The target is the HicB-like antitoxin of toxin-antitoxin system domain-containing protein from Planctomycetota.

Target sequence: MTDQDPSPKQPPSPSPSGSLPIGEQPADVPSFGCIVYVRSNPTGGVVARVANLPGITVEAATERAALSKLVPQFKQAVQSHLAAGDAVPWIDPPSPIVEGEQKRFLPTHL

Starting antibody Fv, numbered sequentially along each chain: VH: QITLKESGPTLVKPTQTLTLTCTFSGFSSRSRAMMASWIRQPPGKALEWLASIANFNDKDYNPSLKSRLTVTKDTSKNQVVLTMTNMDPVDTATYYCARWEGPGKVYWGQGTLVTVSS VL: DIQMTQSPSSLSTSVGDRVTITCRASQDIDEKLAWYQQKPGKAPKLLIYDATKLASGVASRFSGSGSGTDFTFTISSLQPEDVATYFCQQYLQEPYTFGQGTKLEIK

Computed backbone of the complex, before any changes:
């Protein structure tokens, strides 16, 4: 993507939004780390759960499919709390990993 | 624009503890999706991941070195600190910090050469 | 640990030539592979991420392909400024691991 059409004046700080080049975003978009534990299901497929926010677990045939379902739920939960003016109920430190799980760190933009 | 700078000693003696500091600048306070990592590169050899720290105190260590490594952060100073105990001449390497904020968004410090020798 | 094996270890070609470097993972890493360029005394520079995607500000002569275990990095027409060491990195799971590098020189 070479150009975005007319940005207003100078954006005040580095904030990507719909642009990949080195430079600026029209607005500062918050981002949050989504910590995910994935494991193989004994019957086939994958179970993925969010470790730093409560109540998000998904199953799918593949890890990619599980994460495709999980990330929107994470974003919606964060956005919902922020829109309500509530503190996001982060789990800190994250929930403990269980044997058989592997960790993924997913940067997410709202 | 994110910039990173490693600081600490460039010469340590065997058995000493190495402490390296990575200082970040130019990042947005609203960019909380980050993982800071320490990576080293012995002269002429492959890079080796040492440790990472993300979201508060979510820490991970290379299992082969875990007993010797500690990573911490000081958010008020925009710093991440690596401590590595019982240094040996085979640990001579350039030590880098890196900050990952997402696919295609990785930033590296310039690196600092640490020589371990009597 | 996921081991990353690069080939060749070194390569000498002419300006304008096509350069191909391969990287093999010891297990399936999907598309979670990056290619870096490193010049002497400098930090690595990201060129390709997610196996095929060009990093911001990187010249279009660089490209990547593959998924799973077998990956290829290509420079379509070698330029003098491309003299460097190139290496792959998997970032599917810890410990994150790197290929041993390919030193690229111009004849």
């Amino acid at each position: 993507m070479t150009d975005q059409d007319p940005s207003p004046k100078q954006p005040p700080s580095p904030s990507p939004s719909g642009s990949l080049p080195i430079g600026e975003q029209p607005a500062d978009v918050p981002s949050f780390g989504c910590i995910v534990y994935v494991r193989s299901n004994p019957t086939g497929g994958v179970v993925a759960r969010v470790a730093n926010l409560p109540g998000i677990t998904v199953e799918a045939a593949t890890e990619r499919a599980a994460l495709s379902k999980l990330v929107p739920q994470f974003k919606q939960a964060v956005q919902s709390h922020l829109a309500a003016g509530d503190a996001v109920p982060w789990i800190d430190p994250p929930s403990p990993i269980v044997e058989g799980e592997q960790k993924r760190f997913l940067p997410t933009h709202l | 624009q994110i910039t990173l700078k490693e600081s600490g000693p460039t010469l340590v003696k065997p058995t000493q503890t190495l402490t390296l500091t990575c200082t970040f600048s130019g990042f947005s306070s609203r960019s909380r999706a980050m993982m800071a990592s320490w990576i080293r590169q012995p002269p002429g050899k492959a890079l080796e991941w040492l440790a990472s720290i993300a979201n508060f105190n979510d820490k991970d260590y290379n299992p082969s070195l875990k007993s010797r490594l500690t990573v911490t952060k000081d958010t008020s100073k925009n710093q991440v600190v690596l401590t590595m105990t019982n240094m040996d001449p085979v640990d001579t390497a350039t030590y880098y910090c890196a900050r990952w904020e997402g696919p295609g968004k990785v930033y590296w410090g310039q690196g600092t050469l640490v020589t371990v020798s009597s | 640990d996921i081991q990353m094996t690069q080939s060749p270890s070194s390569l000498s070609t002419s300006v304008g030539d096509r350069v191909t470097i391969t990287c093999r993972a010891s297990q399936d890493i999907d598309e979670k592979l990056a290619w870096y360029q490193q010049k002497p005394g400098k930090a690595p520079k990201l060129l390709i991420y997610d196996a095929t995607k060009l990093a911001s500000g990187v010249a279009s002569r660089f490209s990547g392909s593959g998924s799973g275990t077998d990956f290829t990095f290509t420079i379509s027409s070698l330029q003098p400024e491309d003299v460097a060491t190139y290496f792959c990195q998997q970032y599917l799971q810890e410990p994150y691991t790197f290929g041993q590098g390919t030193k690229l020189e111009i004849k």

All structures and changes in binding described here were predicted by computation, and none was measured.

The first variant changed heavy-chain S to T at position 28 and G to Y at position 102. The serine had hydrogen-bonded to target D28, while the glycine, in CDR-H3, had only grazed target P107. Predicted affinity fell, and the starting design was kept. No reliable binding pose emerged. A tyrosine ring may be hard to fit where there had been no side chain, but either mutation could have been responsible.

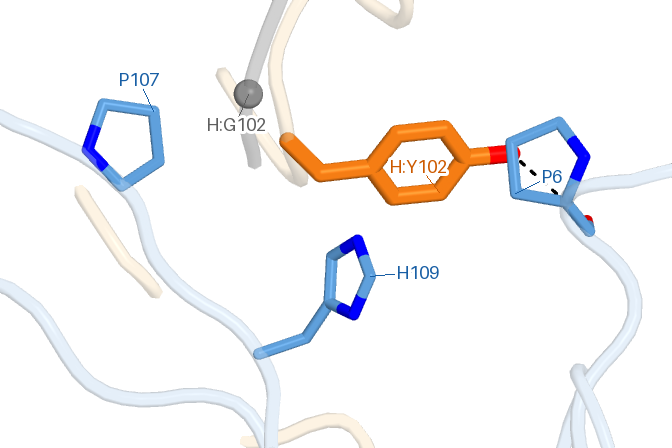
Heavy-chain G to Y at position 102 with target P6, P107 and H109; close-ups show the old side chain in gray, the new in orange and target residues in blue. Each close-up shows one of several predicted models, with close polar atoms joined by dashes; the text counts only contacts that most of the models share.

Two CDR-H1 mutations followed, heavy-chain S to N at position 31 and A to Q at position 33. The serine had brushed target S31. The alanine had shared a backbone hydrogen bond with that residue and nestled against target S31, F32 and P107. This variant ranked far worse than the start. It could not be placed with confidence, perhaps because glutamine crowded a spot where the two backbones met.

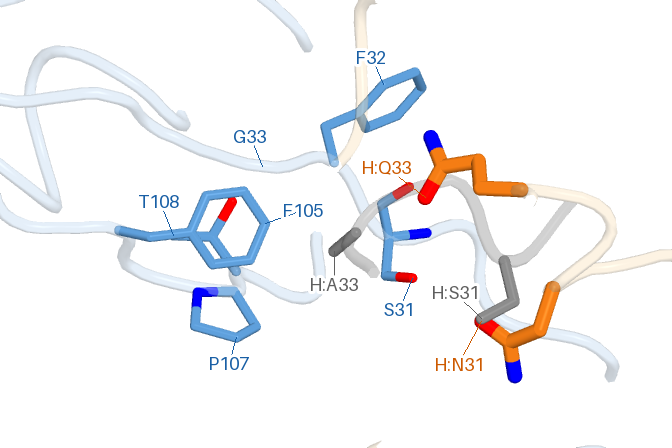
Heavy-chain S to N at position 31 and A to Q at position 33, overlaid on the earlier pose with target S31, F32 and P107.

Heavy-chain S to I at position 31 was then paired with F to T at position 56. The serine had made only its glancing contact, whereas the CDR-H2 phenylalanine had rested against target D92. The pair was predicted to impair binding severely. Both new residues branch close to the backbone and might have constrained their loops, although there was no dependable pose to support this.

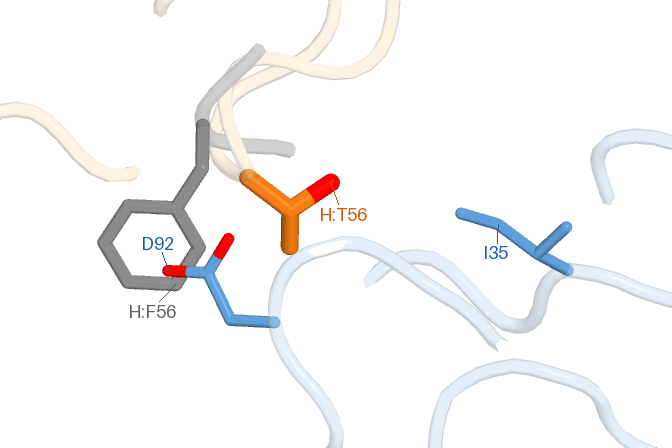
Heavy-chain F to T at position 56, overlaid on the earlier pose with target I35 and D92.

The next variant carried heavy-chain D to K at position 60 and E to Q at position 101. The aspartate had formed a salt bridge with target K103, and the glutamate had lightly touched target P107 and H109. Predicted affinity fell sharply, and the pose became uncertain. Repulsion between the new lysine and target K103 was a plausible cause, though the two mutations were not separated.

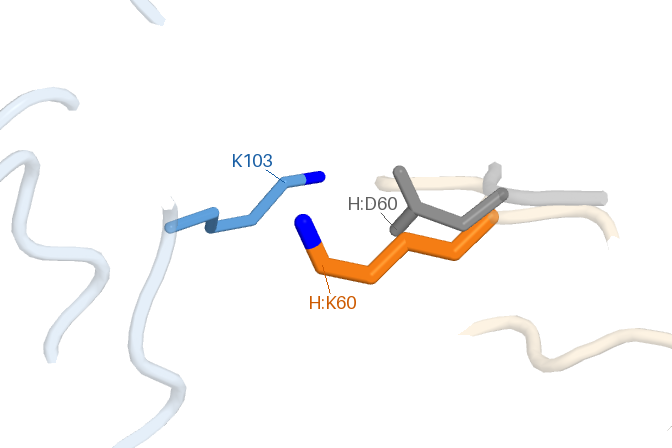
Heavy-chain D to K at position 60, overlaid on the earlier pose with target K103.

Heavy-chain D to E at position 60 came with light-chain L to I at position 92. The original residues had engaged neighbors on a target strand, the aspartate pairing with K103 and the leucine lying against R104. The combination was computed to be highly unfavorable and gave no trustworthy pose. Since charge and hydrophobic character were preserved, side-chain length or branching probably mattered at one or both sites.

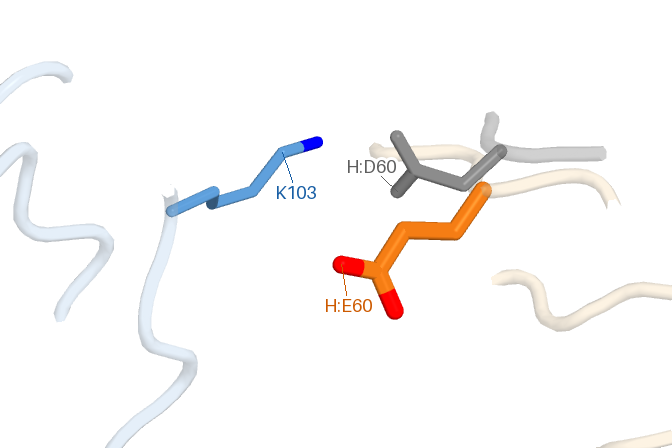
Heavy-chain D to E at position 60, overlaid on the earlier pose with target K103.

In CDR-H2, heavy-chain A to L at position 54 was combined with F to P at position 56. The alanine had touched target F105, and the phenylalanine target D92. Predicted affinity rose greatly, and this became the best design so far, with both mutations carried forward. The antibody took a different pose, in which the leucine reached target I35 as well as F105 and the proline had no lasting contact. Fuller coverage of this hydrophobic patch may explain the gain, but proline could also have helped by reshaping the loop.

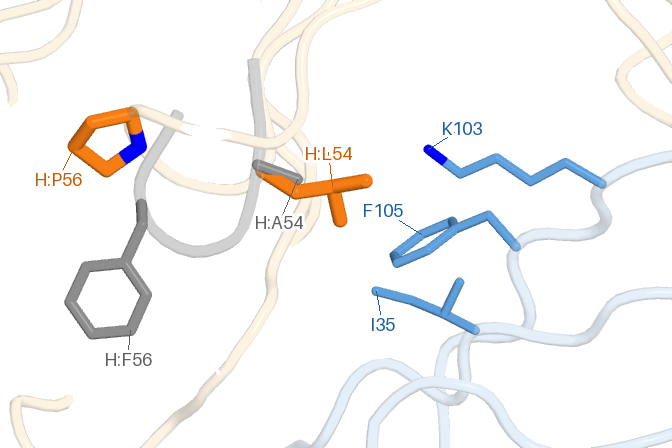
Heavy-chain A to L at position 54 and F to P at position 56 with target I35, K103 and F105, the old binder overlaid on the new pose.

On this background, heavy-chain S to T at position 28 was joined by G to D at position 102. The serine had skimmed target P30, and the glycine target S31, P107 and H109. The variant ranked far worse, with no reliable pose. Both variants altering these positions had introduced the threonine and removed the glycine, so a need for glycine's small size remained only one possible reading.

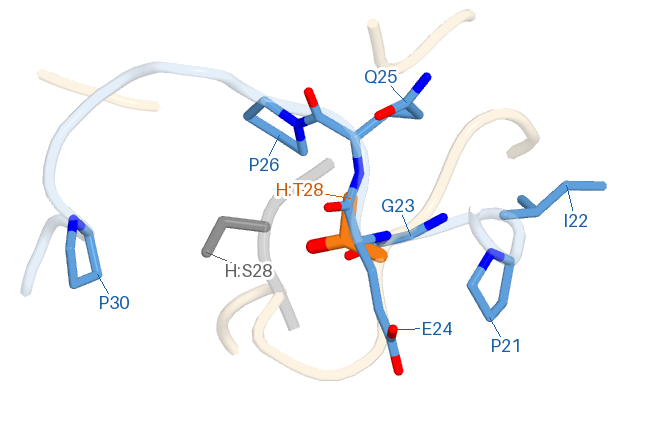
Heavy-chain S to T at position 28, overlaid on the earlier pose with target P21 through P26 and P30.

A single mutation, heavy-chain D to I at position 60, replaced the salt-bridge partner of target K103. It was predicted to destabilize the complex greatly. The new contacts could not be established, but isoleucine offers a lysine neither an opposite charge nor a side-chain hydrogen bond, making the lost bridge the likely cause.

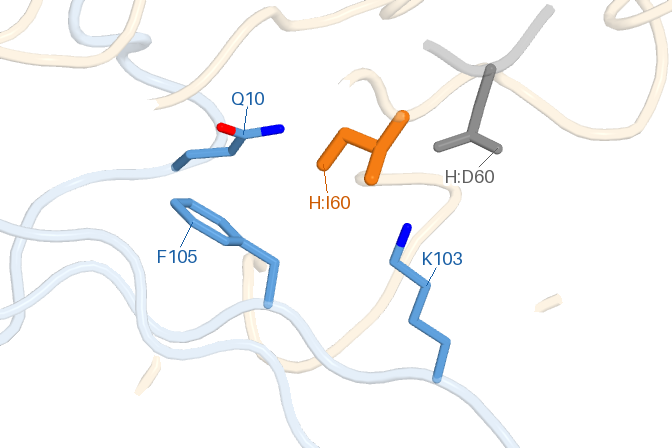
Heavy-chain D to I at position 60 with target Q10, K103 and F105.

Heavy-chain A to N at position 33 altered a residue that now sat against target G33. Predicted affinity was essentially unchanged, and alanine was retained. Asparagine kept the same contact in a shifted pose. Heavy-chain E101 gained a hydrogen bond to target S31, and light-chain D30 met target R64. However, heavy-chain R32 lost its salt bridge to target D92, and heavy-chain W100 and P103 lost their packing against target P107 and H109, respectively. Gains and losses apparently canceled.

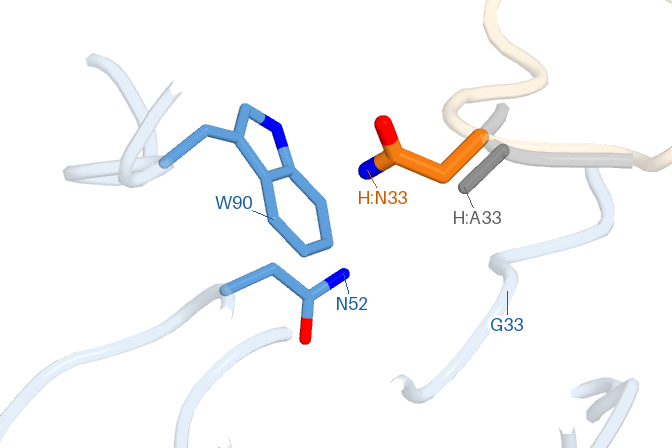
Heavy-chain A to N at position 33 with target G33, N52 and W90.

Next came heavy-chain S to R at position 29 and D to K at position 58. The serine had no regular partner, while the aspartate had lain against target P94 and formed a second salt bridge to target K103. These mutations were computed to be strongly unfavorable. No clear pose was found, but the result was consistent with the target lysine favoring acidic neighbors. The added arginine may also have contributed.

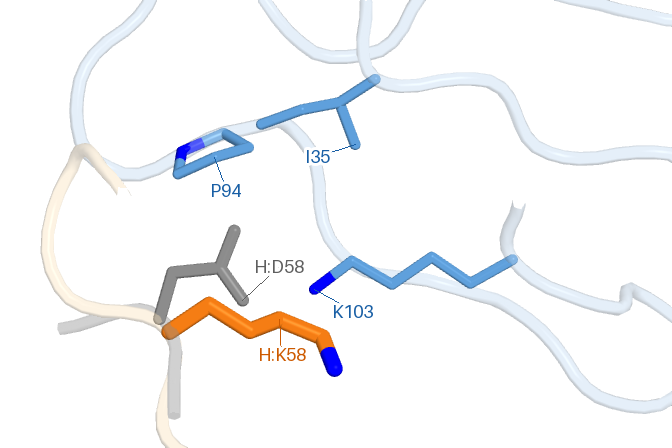
Heavy-chain D to K at position 58, overlaid on the earlier pose with target I35, P94 and K103.

Heavy-chain D to Q at position 60 put a neutral amide in place of the carboxylate paired with target K103. Predicted affinity fell steeply, leaving the pose unresolved. Polarity alone seemed insufficient. Together with the lysine, glutamate and isoleucine variants, this suggested a need for negative charge on a short side chain.

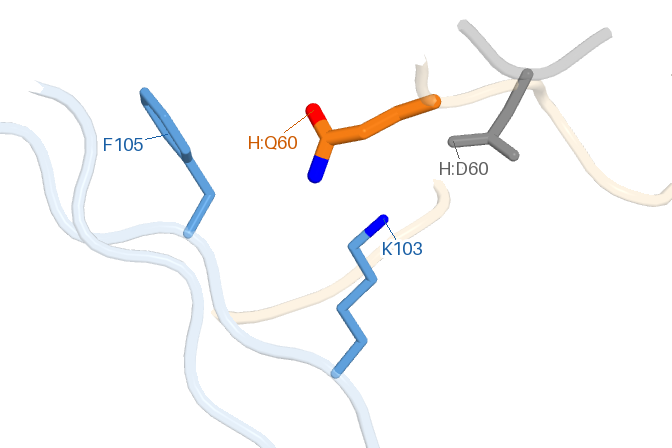
Heavy-chain D to Q at position 60 with target K103 and F105.

Heavy-chain G to M at position 26 changed a CDR-H1 residue with no persistent target contact. The mutation was predicted to impair binding markedly. Methionine found no partner either, but the pose shifted and heavy-chain A33 lost its contact with target G33. Glycine permits backbone angles that other residues resist, so the effect may have passed through the shape of the loop.

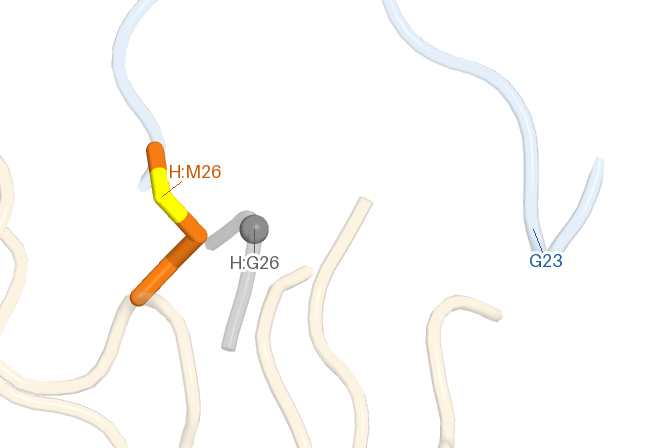
Heavy-chain G to M at position 26 with target G23.

In CDR-L1, light-chain D to L at position 30 replaced an aspartate lying near E63 on a target helix. This was predicted to stabilize the complex, and the variant became the best design so far. The pose changed, and leucine settled against target R64. The mutation probably relieved repulsion between two acids while offering a nonpolar surface to the arginine's hydrocarbon stem.

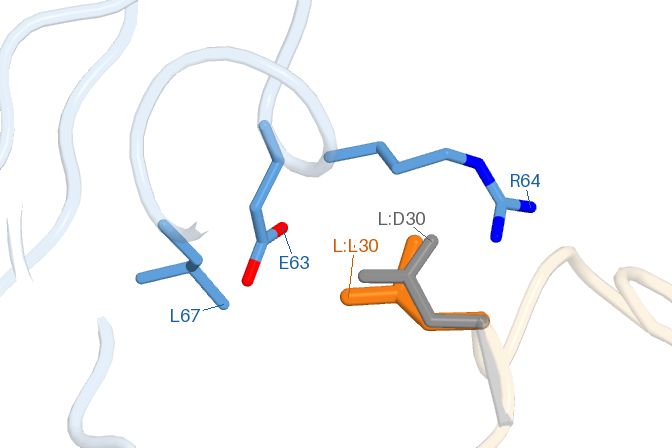
Light-chain D to L at position 30 with target E63, R64 and L67, the old binder overlaid on the new pose.

Heavy-chain M to L at position 34 was then combined with the reversion of light-chain L to D at position 30. The methionine had spanned target S31, F32, G33, F105 and P107, and the light-chain leucine had leaned on target R64. The variant ranked far worse. In a different pose, heavy-chain L34 reached only target S31 and F32, and the aspartate scarcely met target R64. Reduced packing at either site, or both, could account for the drop.

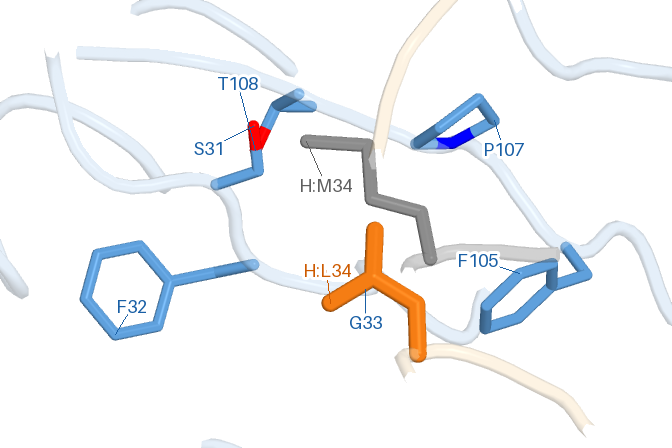
Heavy-chain M to L at position 34 with target S31, F32, G33, F105 and P107.

Heavy-chain P to N at position 103 replaced a CDR-H3 ring that had lain along target P107, T108 and H109. Predicted affinity fell. The antibody sat differently, and asparagine retained only the contact with target H109. Proline's rigid, nonpolar ring presumably both fitted this stretch and steadied the loop.

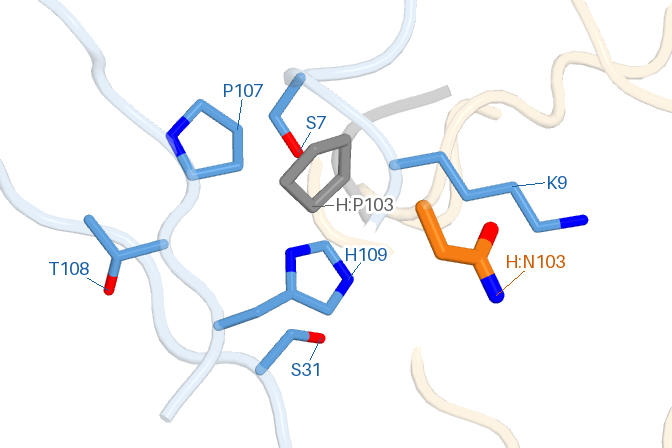
Heavy-chain P to N at position 103 with target P107, T108 and H109.

Another variant paired heavy-chain R to Y at position 32 with M to L at position 34. In the best design so far, the arginine had touched target P8, and the methionine target S31 through G33, F105 and P107. The variant ranked about the same and was not adopted. Tyrosine made backbone hydrogen bonds with target S31 and G33 and contacted target F32 and W90, while leucine kept only target S31. As the pose shifted, heavy-chain R30 and S31 gained contacts, and heavy-chain P56 lost those it had acquired with target I35, N52 and D92. The new CDR-H1 interactions may have offset the losses.

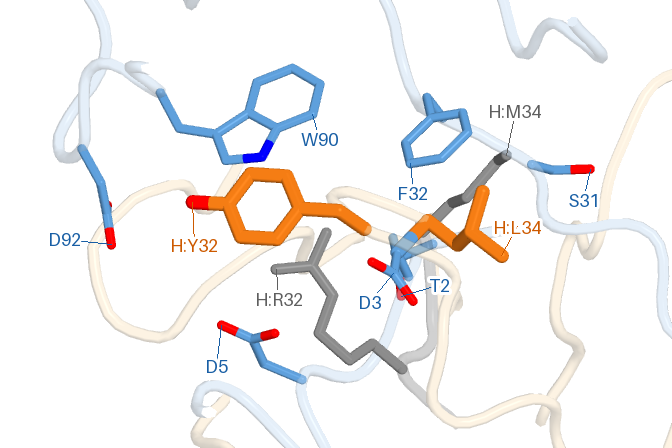
Heavy-chain R to Y at position 32 and M to L at position 34 with target S31, F32, W90 and D92.

Heavy-chain N to G at position 55 accompanied light-chain E to F at position 94. The asparagine had just reached target F105, and the glutamate had no consistent contact. The pair was predicted to improve binding, and both mutations entered the best design so far. Phenylalanine lay against target K103, while glycine made no stable contact. In the shifted pose, heavy-chain R30 and S31 engaged target P30 and S31, respectively, and heavy-chain P56 lost its partners. The aromatic ring may have helped by covering the lysine's hydrocarbon stem, although glycine's flexibility could share the credit.

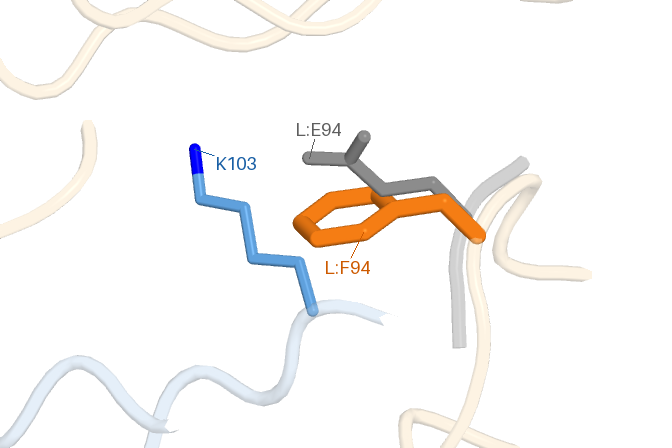
Light-chain E to F at position 94 with target K103.

Heavy-chain A to H at position 36 was tried with light-chain L to D at position 30. The alanine had no sustained target contact, whereas the leucine had rested on target E63 and R64. This combination was computed to be unfavorable. Histidine did not engage the target, and aspartate formed a salt bridge with target R64. With a shift in pose, heavy-chain S28 met target P30 and heavy-chain P103 left target T108. The bridge may not have repaid the cost of an acid near target E63, or the bulky histidine may have disturbed the antibody itself.

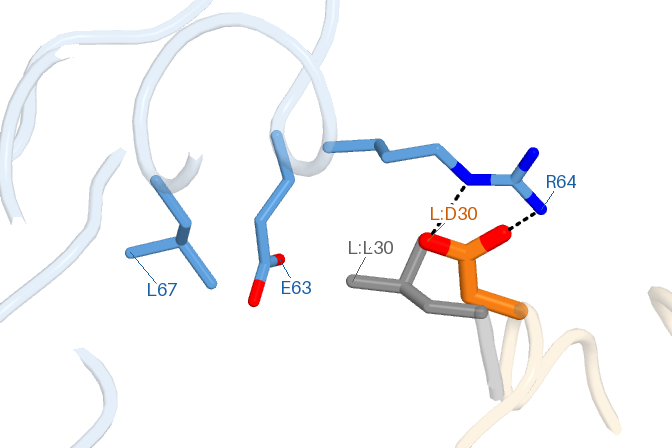
Light-chain L to D at position 30 with target E63, R64 and L67.

The best design overall ranked far better than the start and had a confidently predicted interface. It carried heavy-chain A to L at position 54, N to G at position 55 and F to P at position 56, with light-chain D to L at position 30 and E to F at position 94.

Final sequence: VH: QITLKESGPTLVKPTQTLTLTCTFSGFSSRSRAMMASWIRQPPGKALEWLASILGPNDKDYNPSLKSRLTVTKDTSKNQVVLTMTNMDPVDTATYYCARWEGPGKVYWGQGTLVTVSS VL: DIQMTQSPSSLSTSVGDRVTITCRASQDILEKLAWYQQKPGKAPKLLIYDATKLASGVASRFSGSGSGTDFTFTISSLQPEDVATYFCQQYLQFPYTFGQGTKLEIK

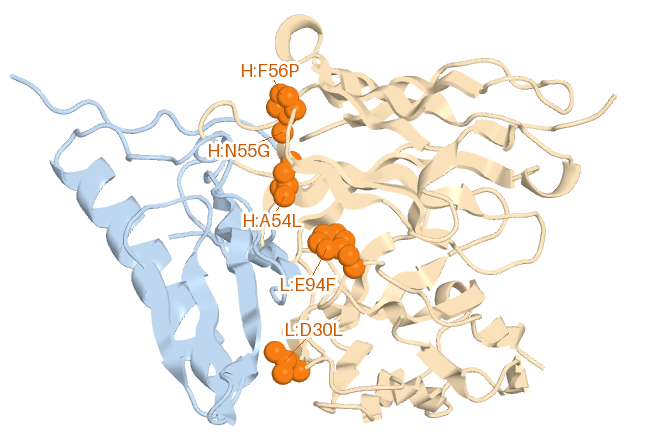
The final complex, with the target in pale blue, the binder in pale orange and side chains that differ from the start as orange spheres.

The predictions favored a binder that covered the target's hydrophobic strand residues and surrounded its K103. Heavy-chain M35, L54 and W100 supplied large nonpolar side chains across target I35, F105 and P107, and heavy-chain P103 extended the contact to target H109. Target K103 was met by two short acids, heavy-chain D58 and D60, and by the ring of light-chain F94. In CDR-H1, heavy-chain position 32 paired its backbone with target S31 and G33, as either arginine or tyrosine could, beside the long, flexible heavy-chain M34. At the target helix, the preferred arrangement was a nonpolar light-chain L30 against target E63 and R64, with light-chain E31 providing the salt bridge to that arginine.

The predictions argued most clearly against replacing heavy-chain D60, G26 or P103, or leaving aspartate at light-chain position 30. Lysine at heavy-chain position 58 and larger residues at heavy-chain position 102 also appeared unfavorable, although that evidence came only from paired mutations.